Optimizing a nanobody against a gammaproteobacterial acylphosphatase

Target acylphosphatase: MTKRTIRVRVSGHVQGVGYREFVRRHAERWGLTGHAINQDDGAVEVIACGEATAIAELIDLLWEGPPAADVIEVSVEEATLIAPASFTTS

Starting nanobody (VHH): QVQLVETGGGLVQTGGSLRLSCKASGRIDNIYGMGWFRQAPGKERDFVAKIKWSGGSPTYADSVKGRFTISRDNASNMVYLLMNNLKPEDTAVYYCAALVAQPASPGTTTFKIYWGQGTQVTVSS

Folding the sequences together gives this model.
């Protein structure tokens, strides 16, 4: 019963291209909770909590992105935040 | 600094096959995965296929599943894309990409994406 929480910053052309919904859809399929939030500087912040294997799949997904996204950098930090009950976007 | 060099592009008839190769060199100690993207004239660069360096199943775009196969040789830092049953819509510049872990502050891992120069694939009808 080991959960991980990560905080991820994704930079590149990642806003306005369906990136947050792309992340949310896959996160739900893998049982992850958290959120994907557009940042003022054009990046997307992803908070994800769940099983270590699901977290690894999410990280691998983040550099792919949906069509039209152009991911430049993915920064992953371990976090200790309390996990939300679901995965949301805003 | 990571350098990626693609080879294997060219002109092929519809239904034909090509095999692309990509060699990674430079500061390659921490390759997390490699993959292929493509860009047709006037279009966005699209994902084609990727593979994790540690193992696991490759990932493919729906448009190429069953026709393309990605494979890797970790010892030589090579990734390959075998493209079968090529169609005119596969015409594009194909780019190799590598996801590489970069040194970062304690508790943080940054993955940076490096790109090759691209190799042209042209599928004639």
């Amino acid at each position: 019963m080991t959960k991980r929480t990560i905080r991820v910053r994704v930079s590149g052309h990642v806003q306005g291209v369906g990136y947050r919904e792309f992340v949310r859809r896959h996160a739900e399929r893998w049982g992850l909770t958290g959120h994907a939030i557009n940042q003022d500087d054009g990046a997307v912040e992803v908070i994800a909590c769940g099983e270590a294997t699901a977290i690894a799949e999410l990280i691998d997904l983040l550099w792919e992105g949906p069509p039209a996204a152009d991911v430049i950098e993915v920064s992953v930090e371990e976090a200790t935040l309390i996990a939300p009950a679901s995965f949301t976007t805003s | 600094q990571v350098q990626l060099v693609e080879t294997g592009g060219g002109l092929v008839q519809t239904g034909g096959s090509l095999r692309l190769s990509c060699k990674a060199s430079g500061r390659i100690d921490n390759i997390y995965g490699m993959g292929w993207f493509r860009q047709a004239p006037g279009k966005e660069r699209d994902f084609v296929a990727k593979i994790k360096w540690s193992g696991g199943s490759p990932t493919y775009a729906d448009s190429v599943k069953g026709r393309f196969t990605i494979s890797r040789d970790n010892a030589s830092n090579m990734v390959y894309l075998l493209m079968n049953n090529l169609k005119p819509e596969d015409t594009a510049v194909y780019y190799c990409a590598a996801l590489v872990a970069q040194p970062a502050s304690p508790g943080t891992t940054t993955f940076k994406i490096y790109w090759g120069q691209g190799t042209q694939v042209t599928v004639s009808s």

The site spans a target helix carrying I59, D60, W63 and E64, a short loop, and a strand running from D70 to E78. The nanobody's CDR3 pairs with that strand through backbone hydrogen bonds, while its L99, F111 and I113 cover a hydrophobic patch formed by target I59, W63, V71, V74 and V76. Binder R45, K50 and K52 form salt bridges with the surrounding acidic residues. Numbering is sequential along each chain and follows no antibody scheme.

All structures and outcomes here are computed, and none has been tested experimentally. The starting nanobody is the first lead.

1. K50L in CDR2 is combined with T108I and T109S in CDR3, and predicted affinity is much lower. In the lead, binder K50 forms salt bridges with target D60 and E64, hydrogen-bonds to the D60 backbone and rests against W63. Leucine cannot supply those polar interactions, which is a plausible cause, but the variant has no reliable pose and the substitutions cannot be separated.

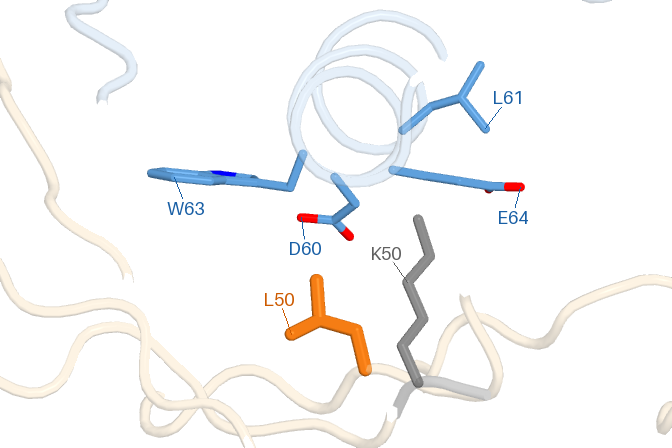
K50L near target D60, W63 and E64, with the old side chain in gray, the new one in orange and target residues in blue. The close-ups each come from a single predicted structure, whose polar contacts are dashed; a bond that most other predictions lack is treated as absent in the text.

2. K52E, T108A and I113V together are predicted to be neutral. Binder position 52 gives up its salt bridge to target E57 and puts a negative charge beside target D60. Meanwhile, A108 gains contact with target E77, and V113 with target I72. The added packing may offset the repulsion, and the starting design remains the lead.

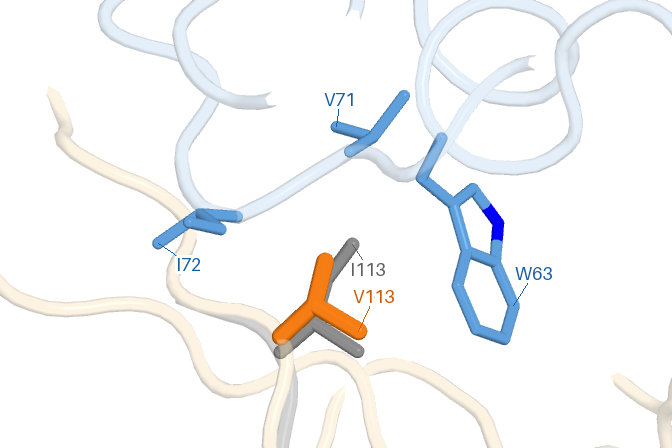
I113V beside target W63, V71 and I72.

3. With G33T in CDR1, plus L99I and T109I, computed binding goes down. In the lead, binder L99 lies against target W63, which binder G33 only grazes, and T109 pairs with the backbone of target V76. The variant cannot be placed with confidence, so the contacts do not identify a cause.

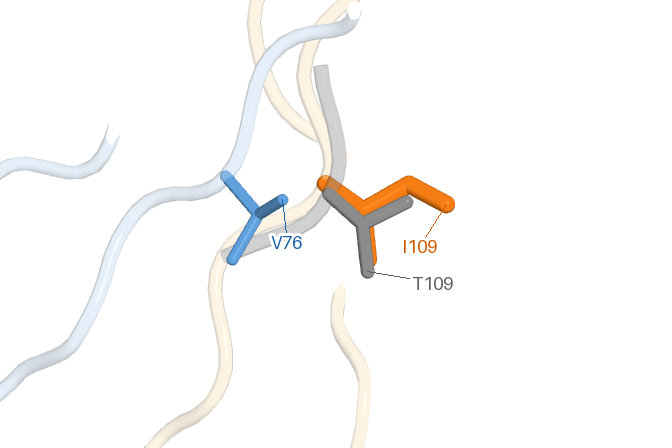
T109I next to target V76.

4. The triple substitution K52R, G107R and K112R is favored by the calculation. The salt bridge from binder position 52 moves from target E57 to D60. R107 keeps the backbone pairing with target E78 and adds a hydrogen bond to that residue's backbone, while R112 stays at the fringe, near target I72 and E73. Arginine's reach and hydrogen-bond donors plausibly suit this acidic surface, though no single substitution can take the credit. All three are carried forward.

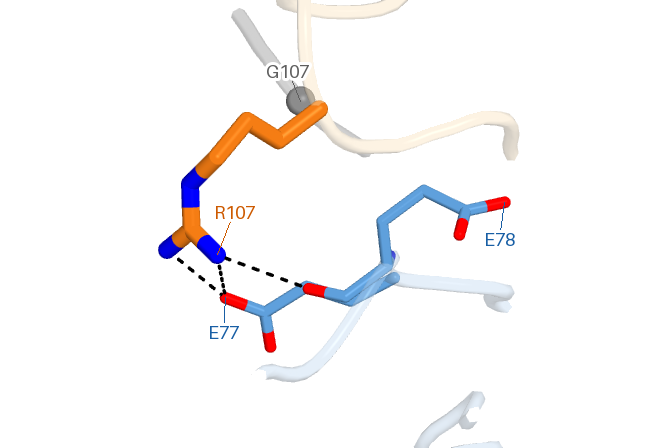
G107R with target E77 and E78.

5. T109Y and F111H are introduced, and predicted affinity decreases sharply. In the current lead, binder F111 sits among target I59, V74 and V76. A smaller, more polar histidine would probably suit that nonpolar cluster poorly, but there is no dependable pose to check, and the tyrosine may contribute too.

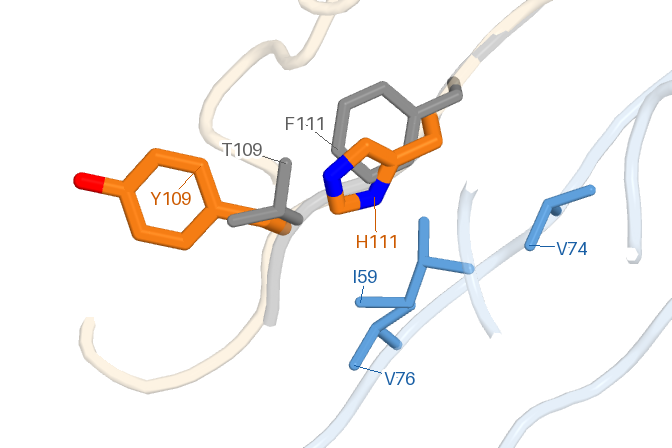
F111H and T109Y with target I59, V74 and V76.

6. I113F alone is predicted to be deleterious. Like isoleucine, the phenylalanine contacts target W63 and V71 and pairs with the backbone of I72. Elsewhere, however, binder E44 loses contact with target P67, and binder T110 loses its hydrogen bond to target S75. The larger ring may fit only by shifting the nanobody.

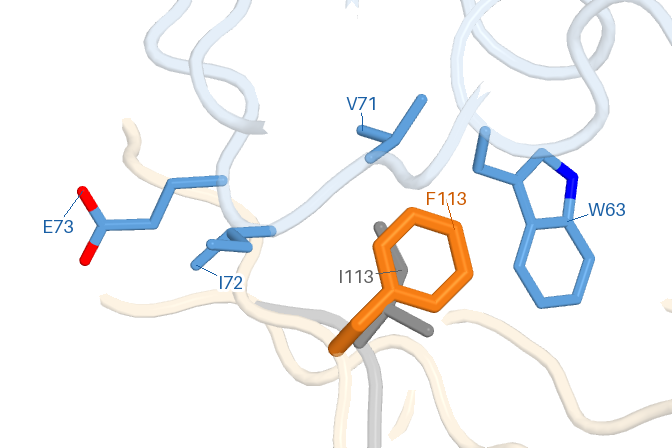
I113F among target W63, V71, I72 and E73.

7. The design with G35F, A97M and R107T is strongly disfavored by the calculation. Binder G35 and A97 are small residues just within reach of target W63, so bulky replacements might crowd the interface or the nanobody's own fold. R107T also removes the arginine next to target E78. Without a credible pose, these explanations remain tentative.

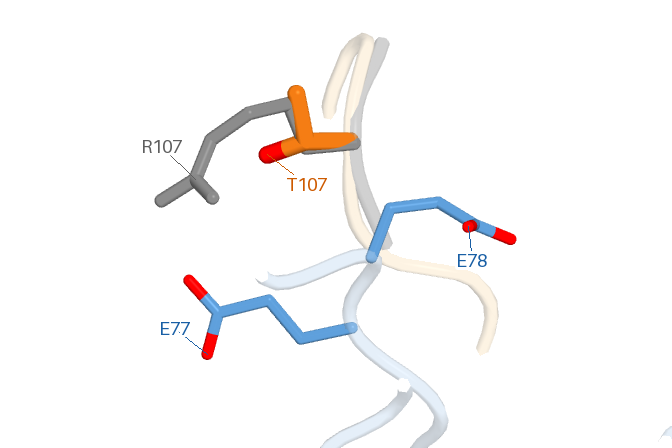
R107T near target E77 and E78.

8. For R52L with R107K, predicted affinity is lower. L52 loses the salt bridge to target D60 and hardly reaches it. K107 retains the backbone pairing with target E78 but lacks the arginine's additional hydrogen bond. Either loss could matter, although the neutral outcome of design 2 cautions against treating a salt bridge at binder position 52 as essential.

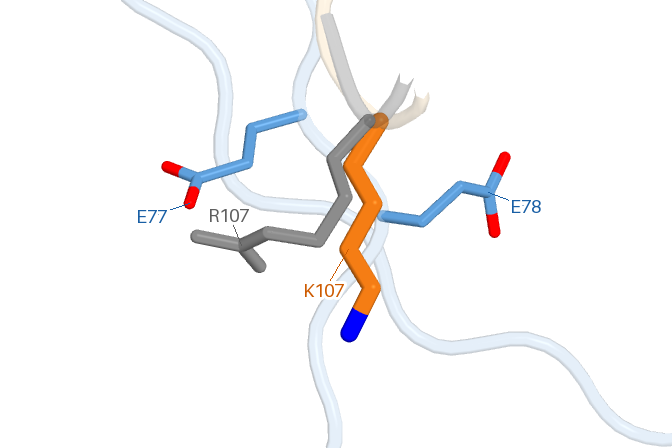
R107K alongside target E77 and E78.

9. R107M and R112Y send computed binding steeply down. In the current lead, R107 hydrogen-bonds to target E78, while R112 only brushes target I72 and E73. Removing positive charge near this acidic strand may weaken the attraction, but the variant gives no trustworthy pose to support that reading.

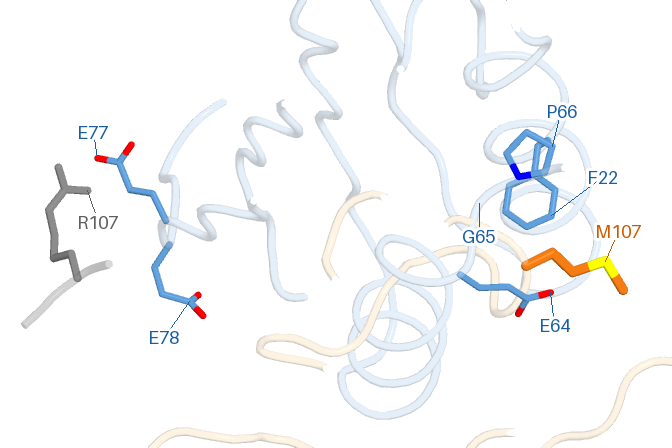
R107M overlaid on the lead's pose, with target residues including E77 and E78.

10. R52K, A97S and F111M are predicted to be strongly deleterious as a set. K52 still touches target D60 but without the salt bridge, and S97 gains a hydrogen bond to target W63. M111 keeps its backbone pairing and its contact with target I59, yet no longer packs against target V74 and V76. The gains, which include binder I113 reaching target I72, apparently do not cover these losses.

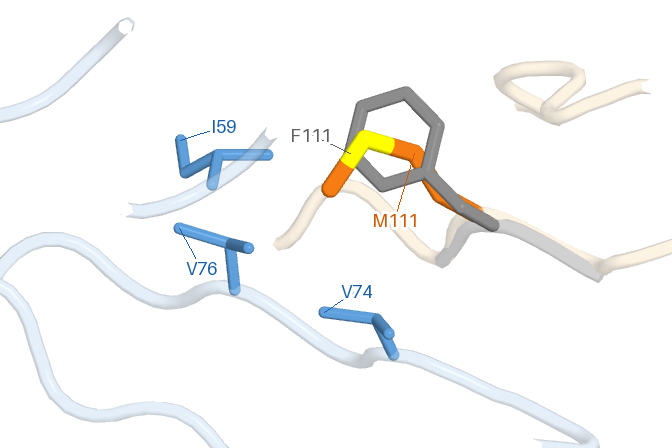
F111M facing target I59, V74 and V76.

11. T108Y leaves predicted affinity essentially unchanged. Where threonine only skims the target strand, tyrosine hydrogen-bonds to S75 and lies against S75 and E77. Binder Y32 also reaches target I59, and binder R52 gains a salt bridge to target E57. More contacts do not guarantee a better prediction, and the substitution is not kept.

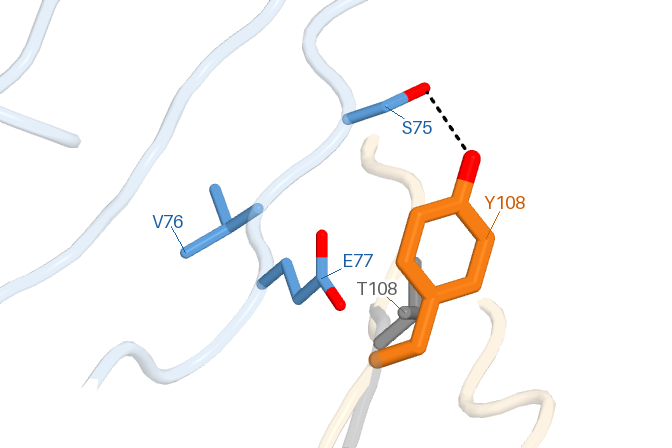
T108Y over target S75, V76 and E77.

12. T109Y on its own is disfavored by the calculation. The backbone hydrogen bond to target V76 survives, so the contacts do not explain the result. One possibility is that threonine's particular size and shape help this part of CDR3 hold its conformation.

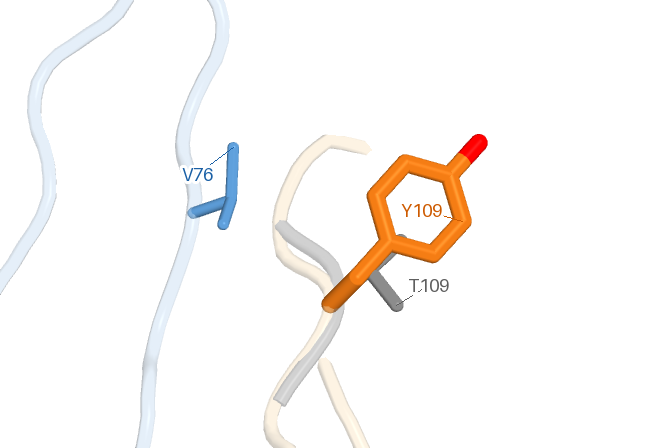
T109Y opposite target V76.

13. With L99M and T110V, predicted affinity increases. The longer, flexible M99 stays on target W63 and extends to V74. V110 trades a hydrogen bond to target S75 for packing against it, and still touches E73. Binder Y32 and I113 gain contact with target I59 and I72, respectively, while binder E44 leaves target P67 and binder K50 loses its bond to the target D60 backbone. Broader nonpolar contact seems to outweigh the losses, and both substitutions enter the lead.

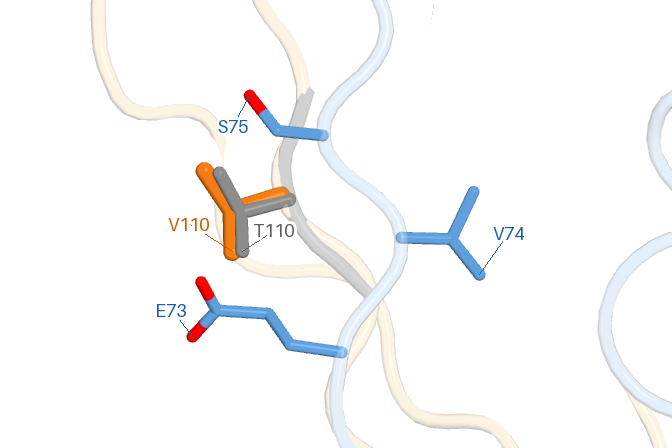
T110V with target E73, V74 and S75.

14. A98D paired with T109Y gives much lower predicted affinity. Binder A98 lies at the edge of target W63, where a carboxylate could be costly to bury. T109Y, at the position that pairs with target V76, is already unfavorable by itself in design 12. No reliable pose emerges, so the aspartate's share is uncertain.

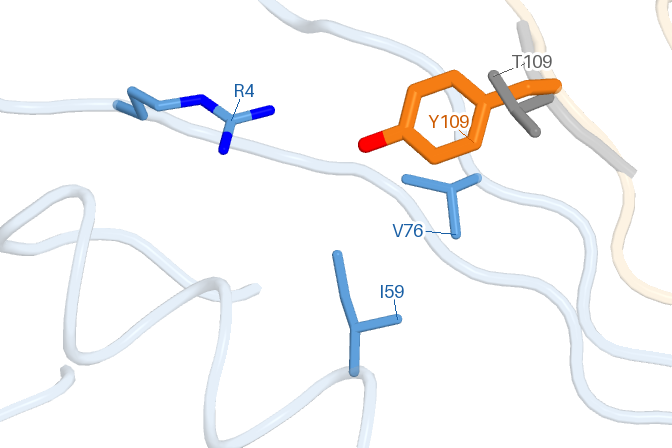
T109Y with target R4, I59 and V76.

15. The single substitution G33L is predicted to be strongly beneficial. Glycine makes only glancing contact with target W63, whereas leucine packs against both W63 and D60, apparently filling an empty space. Binder F37 also meets target W63, and binder E44 returns to target P67. Binder K50 gives up its packing on target D60 and W63 but regains its hydrogen bond to the D60 backbone. This design becomes the current lead.

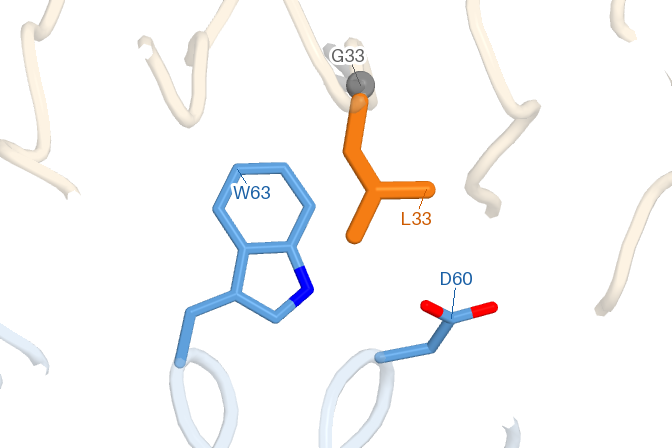
G33L beside target D60 and W63.

16. Computed binding goes down with T108S, F111M and R112E. M111 holds on to target V74 but loses I59 and V76, and E112 places a negative charge next to target E73, where the arginine rests in the lead. Both are plausible costs. New contacts from binder S108 to target E77 and from binder I113 to target E73 do not appear to compensate.

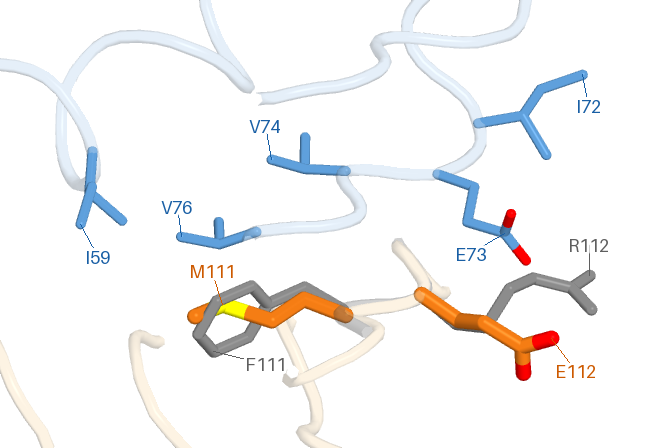
F111M and R112E near target I59, E73, V74 and V76.

17. I113V, now tested alone, is predicted to be neutral. Valine preserves the contacts with target W63, V71 and I72, including the backbone hydrogen bond, suggesting that isoleucine's extra carbon adds little. The current lead retains I113.

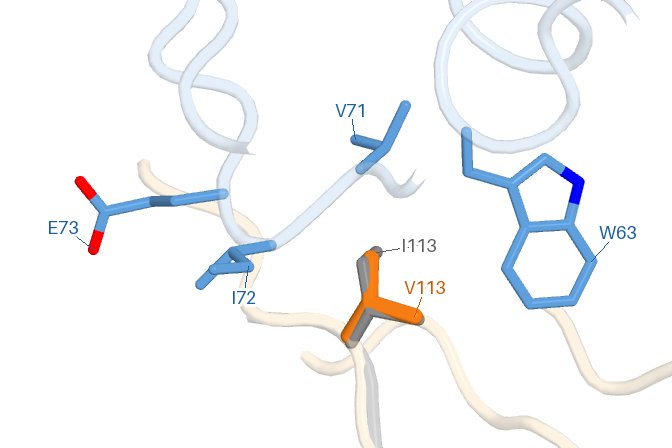
I113V with target W63, V71, I72 and E73.

18. When M99A is combined with T109S, predicted affinity decreases. The short A99 still touches target W63 but cannot reach V74, while S109 keeps its backbone bond to target V76. Binder Y32 and F111 lose packing on target I59 and V74, respectively, and binder R107 loses a salt bridge to target E77. The smaller side chains may loosen the surrounding interface.

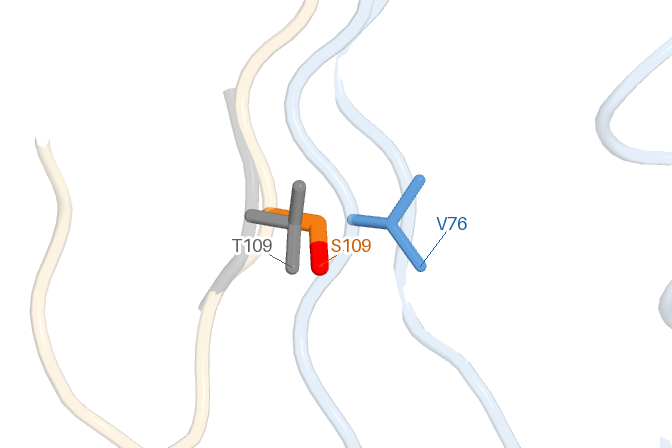
T109S next to target V76.

19. L33G together with T109S is heavily disfavored by the calculation. Reverting to glycine removes leucine's packing on target D60 and W63. Binder F37 and A97 also lose contact with that tryptophan, although binder K50 returns to it. S109 again keeps its backbone bond. Given design 15, losing the leucine is probably the main cause, though the serine may add to it.

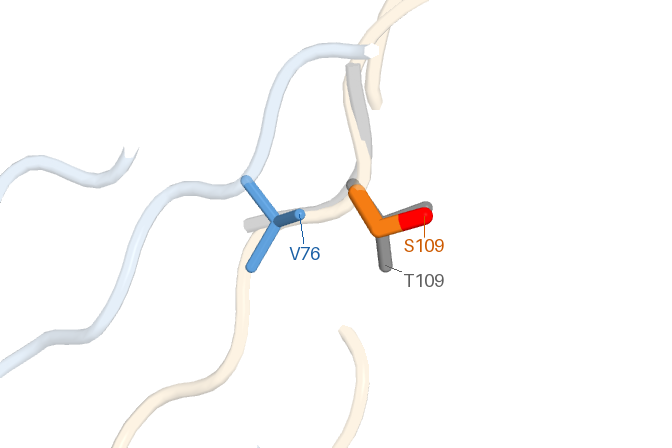
T109S across from target V76.

The best design overall is design 15, which carries G33L, K52R, L99M, G107R, T110V and K112R. Its interface is modelled with confidence, and its predicted affinity is much higher than that of the starting nanobody.

Final sequence: QVQLVETGGGLVQTGGSLRLSCKASGRIDNIYLMGWFRQAPGKERDFVAKIRWSGGSPTYADSVKGRFTISRDNASNMVYLLMNNLKPEDTAVYYCAAMVAQPASPRTTVFRIYWGQGTQVTVSS

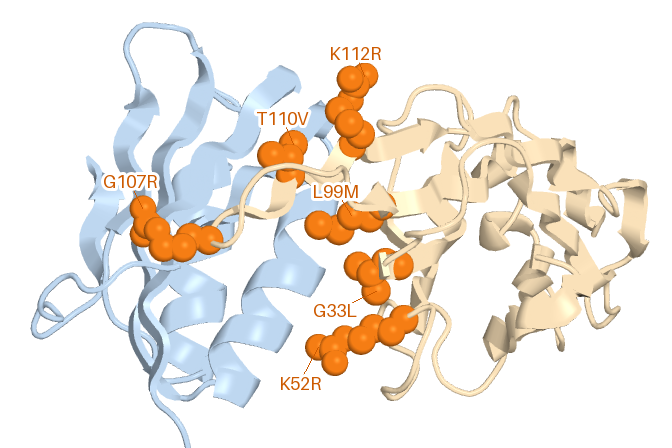
The whole final complex, with the target in pale blue, the binder in pale orange and side chains that differ from the start as orange spheres.

The predictions favor a binder that surrounds target W63 and the nearby hydrophobic patch with well-fitted nonpolar side chains. Leucine at binder position 33 has the clearest support, while M99 and V110 are favored as a pair. Position 113 accepts isoleucine or valine better than phenylalanine. F111 looks worth keeping, since every design replacing it fares worse, though always alongside other substitutions.

The favored designs also pair binder positions 107, 109, 111 and 113 with the backbone of the target strand, and meet the target's acidic residues with R45, K50, R52, R107 and R112. Binder position 108 is comparatively tolerant, whereas no design that replaces T109 matches its lead. On the less direct evidence of combined substitutions, the calculations argue against bulky residues at binder positions 35 and 97, acidic residues at 98 and 112, and the loss of K50.